# A nanobody against a bacterial HxlR family regulator

Target, a DNA-binding HxlR family transcriptional regulator: MGDRWSLLLVAVLGQRPYRYNELHRSIEGISQRMLTRTLRGLEVDGLVRREVFPTVPPSVEYSLTPLGRTLLEPVSALADWAVRHEAEINASRSRYER

Starting nanobody: QVQLQESGGGLVQAGGSLRLSCAASGTSIHIIKSGWYRQAPGKERELVAGINILGRTNYADSVKGRFTISRDNAKNTVYLQMNSLKPEDTAVYYCAVVVLDPSSGGRFEEYWGQGTQVTVSS

This is the structural model for those sequences.
Amino acid sequence: MGDRWSLLLVAVLGQRPYRYNELHRSIEGISQRMLTRTLRGLEVDGLVRREVFPTVPPSVEYSLTPLGRTLLEPVSALADWAVRHEAEINASRSRYER
Amino acid sequence: QVQLQESGGGLVQAGGSLRLSCAASGTSIHIIKSGWYRQAPGKERELVAGINILGRTNYADSVKGRFTISRDNAKNTVYLQMNSLKPEDTAVYYCAVVVLDPSSGGRFEEYWGQGTQVTVSS
């Protein structure tokens, strides 16, 4: 759970279930290799469920497990923190972009 | 980049109802929270209703029991159902969202709509 993509994938999957290609299109800048690796890690950690539906061809959906959904509290708290401190963060960014 | 389009405002008599809609569009839309705010002339903008990524809602005391926030995640749309409207609800209503932007290293960004006028006549 330590790379930049894991938290983003948890937040994205918190909205609804997604198919693989939907995730890839929804997350700008992620390669297929990285998306696959990150989803597998989250599945191994019990945070994401991969479900195969008997369609033709078979469809696969990813969703958060109950354990995975507990991470949405920290995500929400981080968002609140970022918005609350936006002015200070933006001021710091401006100093480094020169 | 996220663009917000509000709709559903207008003129209504006291006791009436309106439903506001806010549709989000753009690339990499990953909404963490959304909300409705309002600003009456000469007053500060205030939160009316919010809904977070967990689906938990919160409301200003002045609208509890009368207003309901909801969302359709498949359409990236948030709604505000406003019942039992009062002249005091007259304001410009704004939609706002907080998104997680993958292109900036996972920064949280806040976006605002242009606003929609709600006028409640006595």
């Amino acid at each position: 759970m330590g790379d930049r993509w894991s938290l983003l994938l948890v937040a994205v999957l918190g909205q609804r279930p997604y198919r693989y290609n939907e995730l890839h299109r929804s997350i700008e800048g992620i390669s297929q290799r990285m998306l696959t690796r990150t989803l597998r890690g989250l599945e191994v950690d019990g945070l994401v469920r991969r479900e195969v539906f008997p369609t033709v061809p078979p469809s696969v959906e990813y969703s958060l497990t109950p354990l995975g959904r507990t991470l949405l509290e920290p995500v929400s708290a981080l968002a609140d923190w970022a918005v609350r401190h936006e002015a200070e963060i933006n001021a710091s960014r401006s100093r480094y972009e020169r | 980049q996220v663009q917000l389009q509000e709709s559903g405002g207008g003129l209504v008599q006291a006791g009436g109802s309106l439903r506001l809609s806010c549709a989000a569009s753009g690339t990499s839309i990953h909404i963490i929270k959304s909300g409705w705010y309002r600003q009456a002339p000469g007053k500060e903008r205030e939160l009316v209703a919010g809904i977070n990524i967990l689906g938990r809602t919160n409301y200003a005391d002045s609208v509890k029991g009368r207003f309901t926030i909801s969302r359709d995640n498949a359409k990236n749309t948030v709604y505000l159902q406003m019942n039992s409207l009062k002249p005091e609800d007259t304001a410009v209503y704004y939609c706002a969202v907080v998104v997680l932007d993958p292109s900036s290293g996972g920064r949280f960004e806040e976006y605002w709509g242009q606003g929609t006028q709600v006028t409640v006549s006595s």

The site is mostly helical. Target residues L8, A11, V12, L72, V75, L78, A79, A82 and V83 offer a nonpolar surface, bordered by polar groups such as Q15, S26, E28, E73, D80, E86 and R93. Residues are numbered sequentially along each chain, not by an antibody scheme. All structures and binding effects described here are computed, and none is measured in a laboratory.

## The three binding loops

The L54I/L100A/R107D mutant's predicted engagement with the target fades. In the starting design, L54 in CDR2 rests on target L72 and E73, while in CDR3, L100 meets target L8 and R107 lies against the like-charged target R93. Aspartate might seem a better partner for that arginine, but the mutant has no reliable pose. Reshaping one leucine and shortening another may outweigh any benefit.

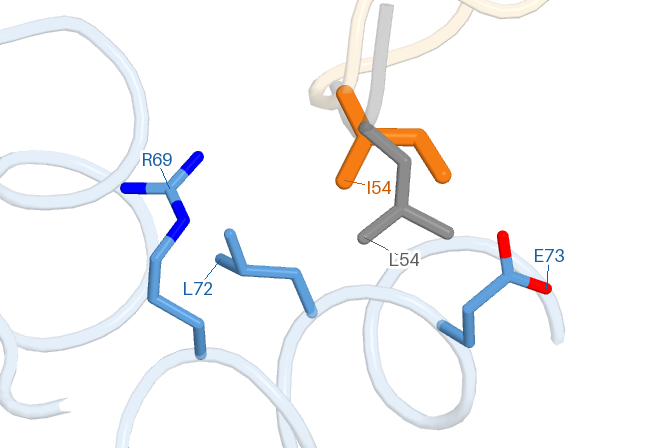
L54I beside target R69, L72 and E73, with the old side chain gray, the new one orange and target residues blue. Dashes in these pictures mark polar contacts in a single prediction; the discussion ignores those that don't recur across predictions.

I31L appears inconsequential for predicted binding. In CDR1, I31 hydrogen-bonds to target Q15 through its backbone, whereas leucine only grazes that residue. Elsewhere, binder K33 settles against target D80 and binder L100 reaches target L7. These small shifts may cancel out, and the substitution is not kept.

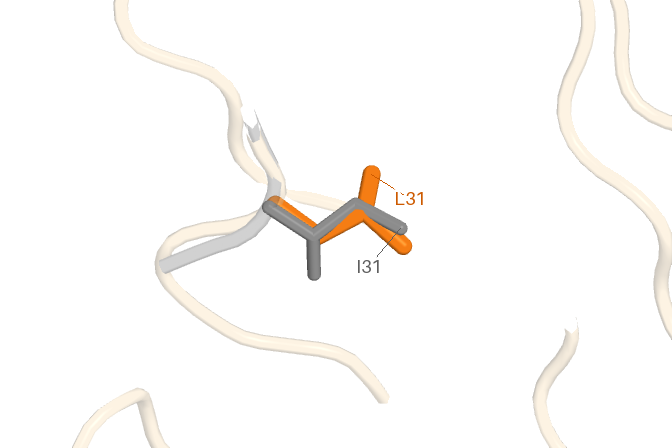
I31L, with no target residue near enough to be drawn.

Taken together, N58V/V98L/S103E appear to disfavor binding in the model. Only V98 in CDR3 has a firm contact to lose, with target V83. N58 in CDR2 has no consistent partner, and S103 in CDR3 merely brushes target E28. A longer side chain at 98 could crowd the interface, and glutamate at 103 could repel E28, but without a dependable pose the cause stays open.

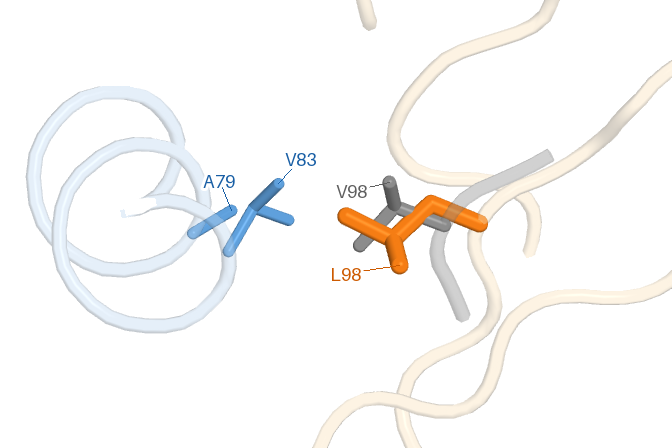
V98L with target A79 and V83.

The H30F/I31W/L100K mutant's predicted engagement falls sharply, and no convincing pose emerges. H30 in CDR1 normally lies against target V12 and S26 and hydrogen-bonds to the S26 backbone. Phenylalanine has no polar ring atoms, tryptophan adds bulk near target Q15, and lysine puts a charge where L100 meets target L8. Any of these could contribute. The starting nanobody remains the best design so far.

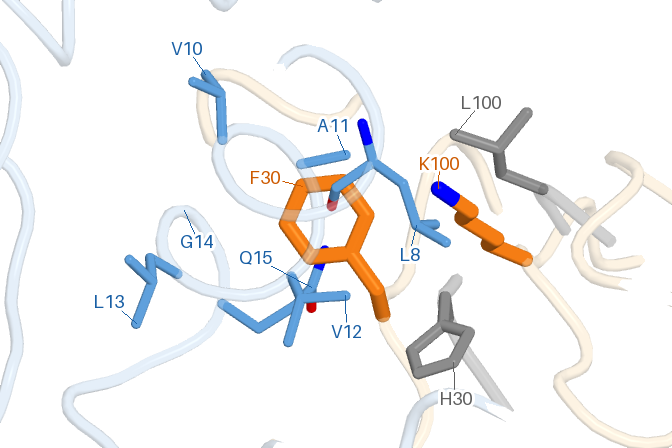
H30F and L100K, laid onto the earlier design's pose, with target L8 and V10 through Q15.

## CDR1 and the middle of CDR3

S28H/K33N/R107Q appears beneficial to predicted binding and becomes the best design so far. Binder S28 hydrogen-bonds to the backbone of target S26 and E28; histidine instead lies against both and bonds to the target R25 backbone. Binder K33 has a salt bridge to target D80; asparagine hydrogen-bonds to D80 and to the side chain and backbone of target S76. Glutamine at 107 removes a positive charge beside target R93 and hardly contacts it.

Binder I32 and N52 also close onto target S76, and binder E110 onto target V83, while the hydrogen bonds from binder I31 and N73 to target Q15 disappear. This comparison cannot divide the credit among the substitutions.

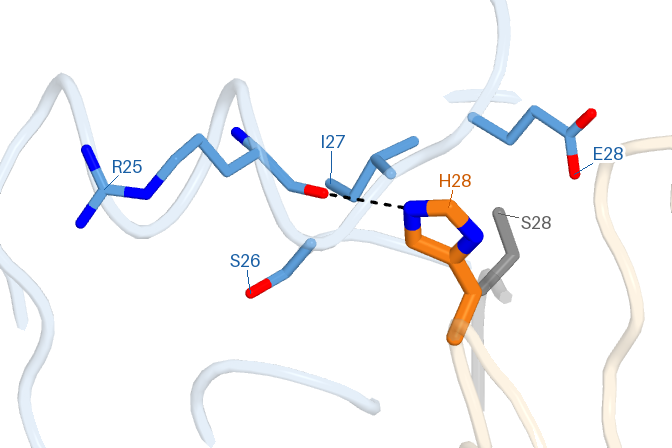
S28H with target R25, S26, I27 and E28.

Taken on its own, G106F appears to favor binding in the model. Glycine at this CDR3 position has no lasting contact, but the phenyl ring nestles against target W81, A82 and I89, plausibly covering nonpolar surface that was unused. Binder H28 and N73 gain hydrogen bonds to target E28 and Q15, respectively, and binder L100 reaches target L7. F106 joins the best design so far.

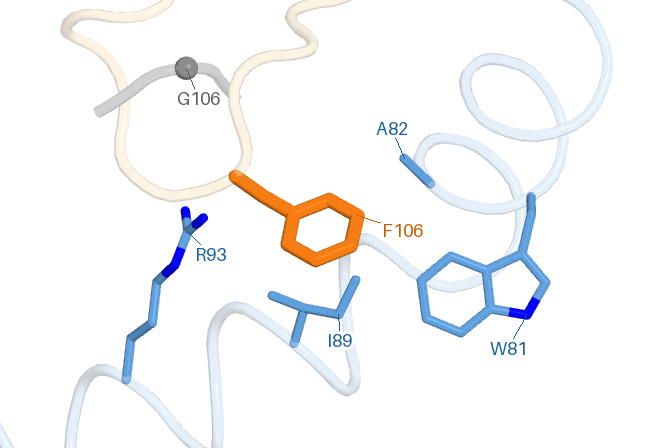
G106F with target W81, A82, I89 and R93, the old binder laid onto the new pose.

The N33K mutant's engagement with the target is predicted to weaken. Restoring lysine brings back the salt bridge to target D80 but gives up asparagine's hydrogen bonds and close fit to target S76. Binder N52 also leaves S76, though binder I53 moves onto it, and binder N73 loses its bond to target Q15. This reversion isolates position 33 and suggests that a short amide linking both partners is worth more than the ion pair. N33 stays.

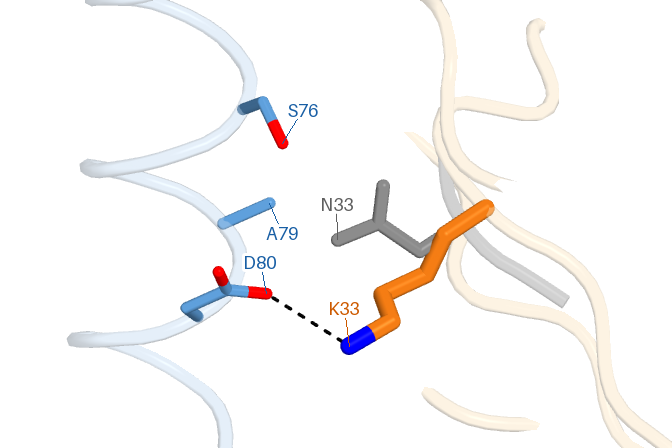
N33K with target S76, A79 and D80.

F106N appears to make little difference to predicted binding. The ring's contacts with target W81, A82 and I89 give way to a hydrogen bond with target R93. Position 106 therefore seems able to use either the nonpolar patch or its polar neighbor, so the gain over glycine need not depend on an aromatic ring. The best design so far keeps F106.

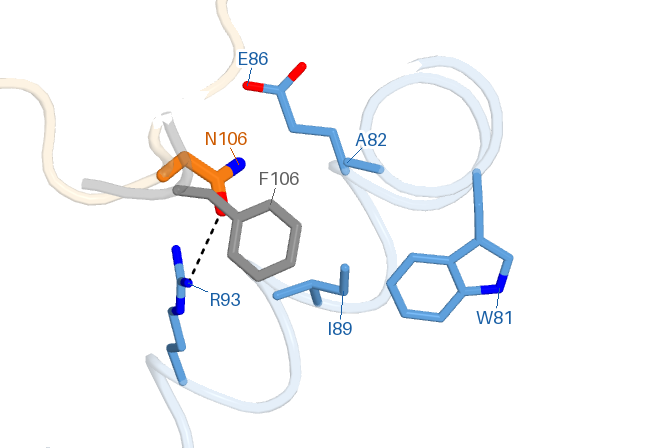
F106N with target W81, A82, E86, I89 and R93.

## Along the target helix from L72 to V83

By itself, F108E appears to disfavor binding strongly in the model. F108 in CDR3 sits on target L78, A79 and A82, and with glutamate no reliable pose is found. These nonpolar side chains cannot replace the water around a carboxylate, so the substitution probably both removes packing and makes the position costly to bury.

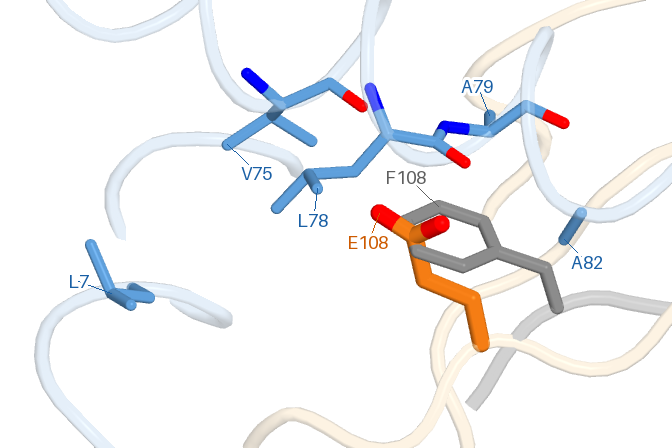
F108E with target L7, V75, L78, A79 and A82.

The N33A/G105P/Q107R mutant's predicted engagement drops steeply, leaving no trustworthy pose. Alanine cannot make N33's side-chain hydrogen bonds to target S76 and D80. In CDR3, G105 and Q107 only skim target R93 and R4, respectively, but proline restricts the backbone and arginine returns positive charge to this basic neighborhood. The loss at 33 fits the lysine result, though all three substitutions may matter.

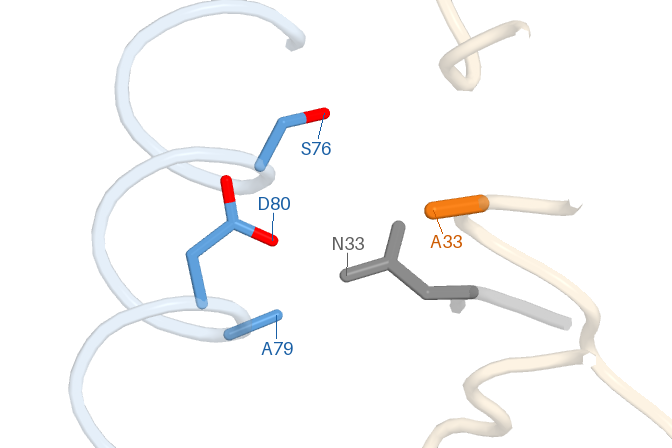
N33A with target S76, A79 and D80.

F108W appears highly detrimental to predicted binding. Tryptophan touches the same target residues as phenylalanine: L78, A79 and A82. Elsewhere, binder Y37 takes over from V98 against target V83, and binder H28 loses its hydrogen bond to target E28. The contacts do not explain so large a drop, although the bigger ring may fit less comfortably against the helix.

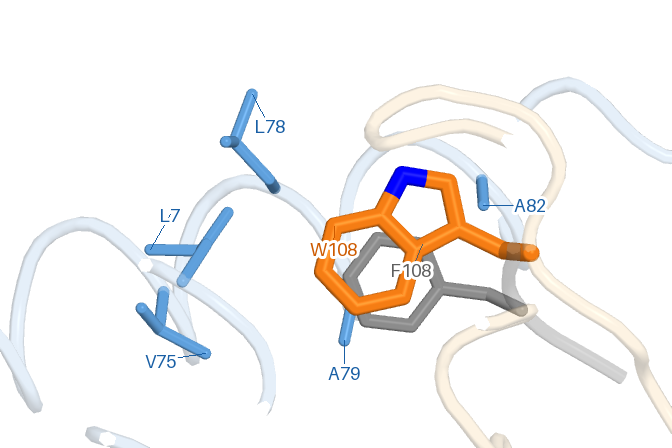
F108W with target L7, V75, L78, A79 and A82.

As a group, L54F/L100G/Q107K appear to disfavor binding strongly, and the model cannot place the mutant with confidence. Phenylalanine adds bulk where L54 meets target L72 and E73. Glycine removes the side chain that covers target L7 and L8, and lysine brings positive charge near target R4. This is another poor result involving loss of nonpolar bulk at 100, but again other substitutions accompany it.

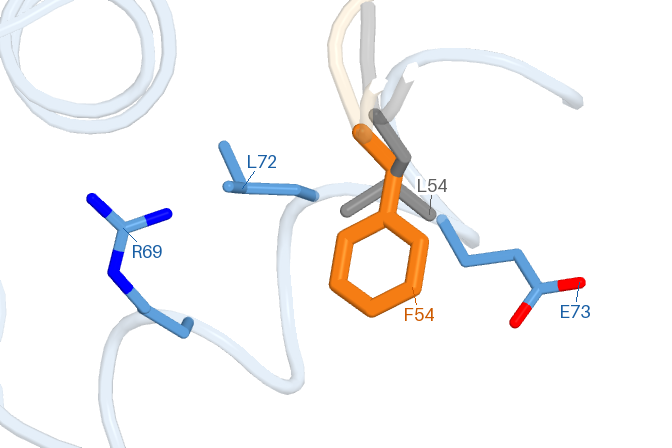
L54F with target R69, L72 and E73.

The V98P mutant's engagement with the target is expected to fade markedly. Valine contacts target V83 from the base of CDR3, whereas proline yields no credible pose. Valine suits an extended strand, while proline lacks a backbone NH and restricts the chain's angles. The damage may therefore lie in the loop's shape as much as in the contact itself.

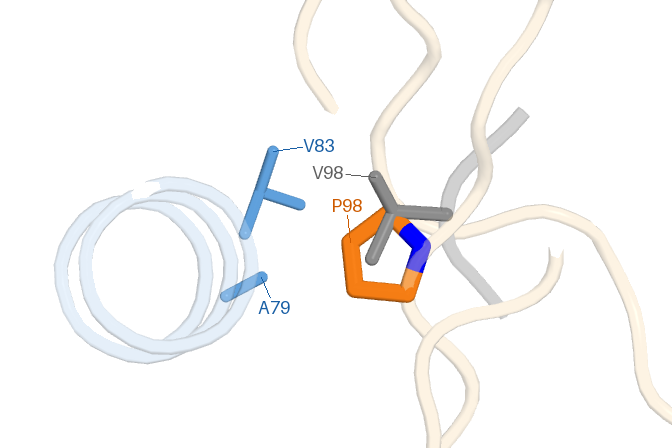
V98P with target A79 and V83.

N33D appears severely detrimental to predicted binding, with no dependable pose. Aspartate is nearly the same shape as asparagine, but it cannot donate side-chain hydrogen bonds to target S76 or D80, and it brings a negative charge up to D80. Together with the milder loss for lysine, this suggests that the position needs a donor, preferably a compact one. The best design so far is unchanged.

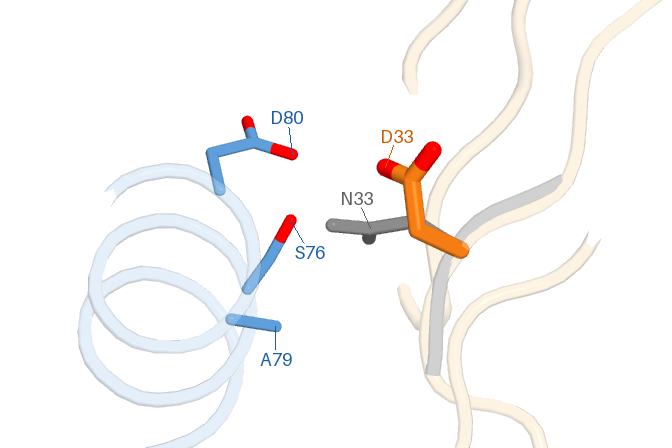
N33D, laid onto the earlier design's pose, with target S76, A79 and D80.

## CDR3 and its neighbors

Taken on its own, E110I appears to favor binding strongly in the model. Glutamate at this CDR3 position touches target V83 but sits near the like-charged target E86. Isoleucine fits against target A82, V83 and E86, probably relieving repulsion while adding nonpolar contact. Binder F108 now reaches target L7 and V75, and framework Y37 replaces V98 against target V83. I110 is carried into the best design so far.

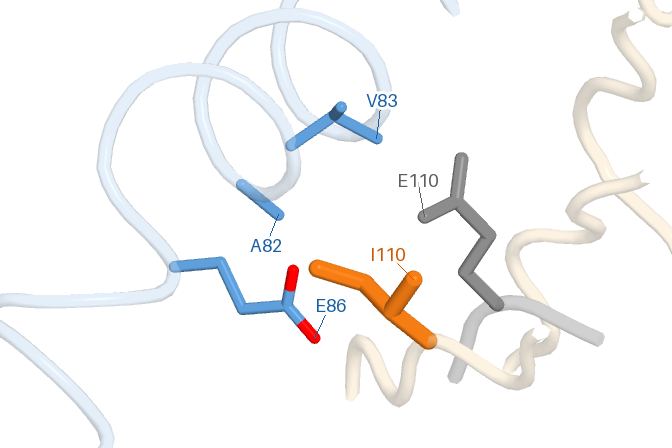
E110I with target A82, V83 and E86.

The F108V mutant's predicted engagement declines. In this background phenylalanine spans target L7, V75, L78 and A79, while valine reaches only L78. Binder F106 picks up contact with L78 too, apparently without making up the difference. Since both valine and tryptophan fall short, the position seems to need the right size and shape as well as nonpolar character.

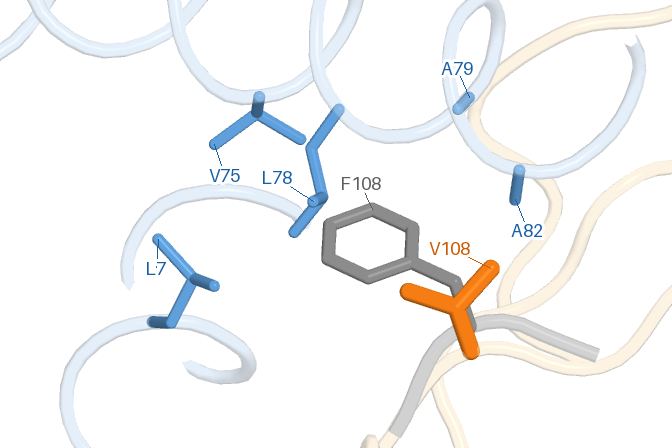
F108V with target L7, V75, L78, A79 and A82.

I31M/P102S/F108W appears very detrimental to predicted binding. M31 regains a backbone hydrogen bond to target Q15. In CDR3, serine trades P102's contacts with target W5 and L8 for a bond to the target E28 backbone. W108 touches target L78, A79 and A82 and bonds through its backbone to target R93, but misses target L7 and V75.

Binder H30, Y37 and F106 also lose contact with target L8, V83 and W81, respectively. The new hydrogen bonds seem a poor exchange for this packing. F108W is a likely contributor, given its result alone.

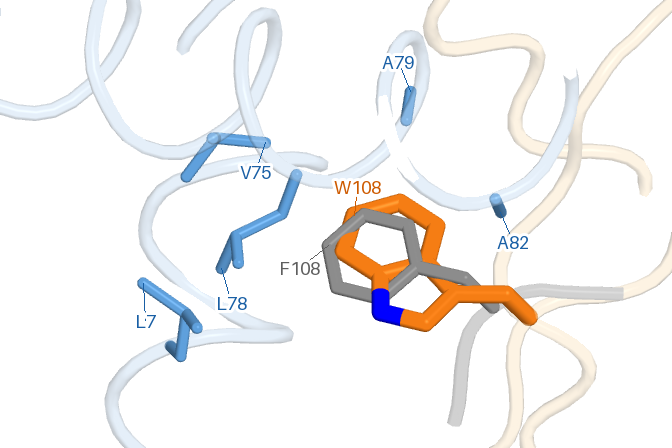
F108W with target L7, V75, L78, A79 and A82.

In combination, N52I/R56E/F108I appear to disfavor binding heavily in the model. In CDR2, I52 keeps asparagine's contact with target S76, but reversing the charge at 56 removes the salt bridge to target E73 and leaves no stable contact. I108, like valine, reaches only target L78. Binder I53 gains a backbone bond to target S76 and binder Q107 meets target R4, while binder F106 leaves target A82. The lost salt bridge and the smaller side chain at 108 are both plausible causes.

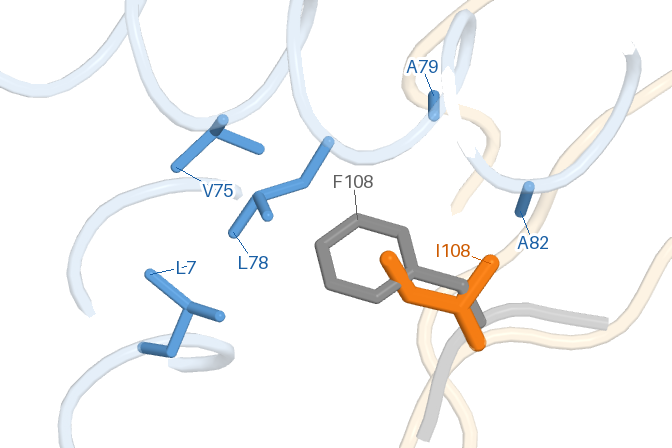
F108I with target L7, V75, L78, A79 and A82.

The L100I mutant's predicted engagement remains about steady. Isoleucine covers target L7 and L8 just as leucine does, suggesting that this spot tolerates different branching when size and nonpolar character are preserved. The best design so far retains L100.

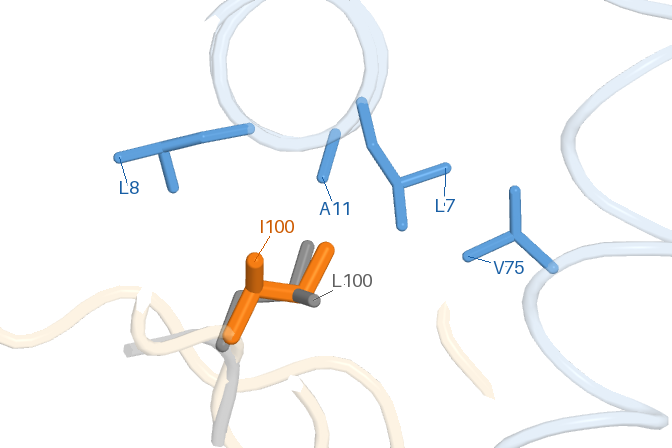
L100I with target L7, L8, A11 and V75.

## What the target wants from a binder

The best design overall carries S28H/K33N/G106F/R107Q/E110I. It has a confidently modelled interface and is predicted to bind far better than the starting nanobody.

Its sequence: QVQLQESGGGLVQAGGSLRLSCAASGTHIHIINSGWYRQAPGKERELVAGINILGRTNYADSVKGRFTISRDNAKNTVYLQMNSLKPEDTAVYYCAVVVLDPSSGFQFEIYWGQGTQVTVSS

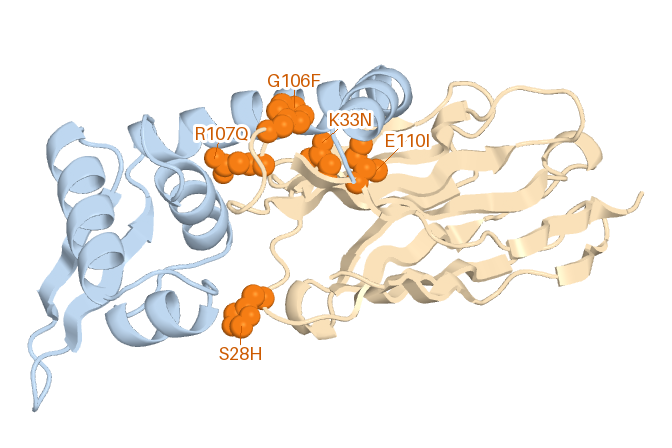
The whole final complex, with the target pale blue, the binder pale orange and side chains that differ from the start shown as orange spheres.

The predictions favor a close nonpolar fit from CDR3. Phenylalanine is the best residue tried at 108, where it spans target L7, V75, L78 and A79. Position 110 does much better with isoleucine than with glutamate beside target A82, V83 and E86. Position 100 accepts leucine or isoleucine against target L7 and L8. At 106, either phenylalanine on target W81, A82 and I89 or asparagine bonded to target R93 serves.

Among the polar contacts, the predictions favor asparagine at 33, linking target S76 and D80. The best design also places H28 and H30 against the target's R25–E28 stretch, I53 and L54 on target L72, and P102 on target W5 and L8. Binder R56 and E109 form salt bridges with target E73 and R93, respectively, and Q107 is neutral near the target's arginines. None of these latter positions is tested alone, so their individual value is less certain.

The substitutions predicted to be most worth avoiding are an acid at 33, proline at 98, and a charged, larger or smaller side chain at 108. Mutants that shrink or charge position 100, or reverse the charge at 56, also fare poorly, though only in combinations.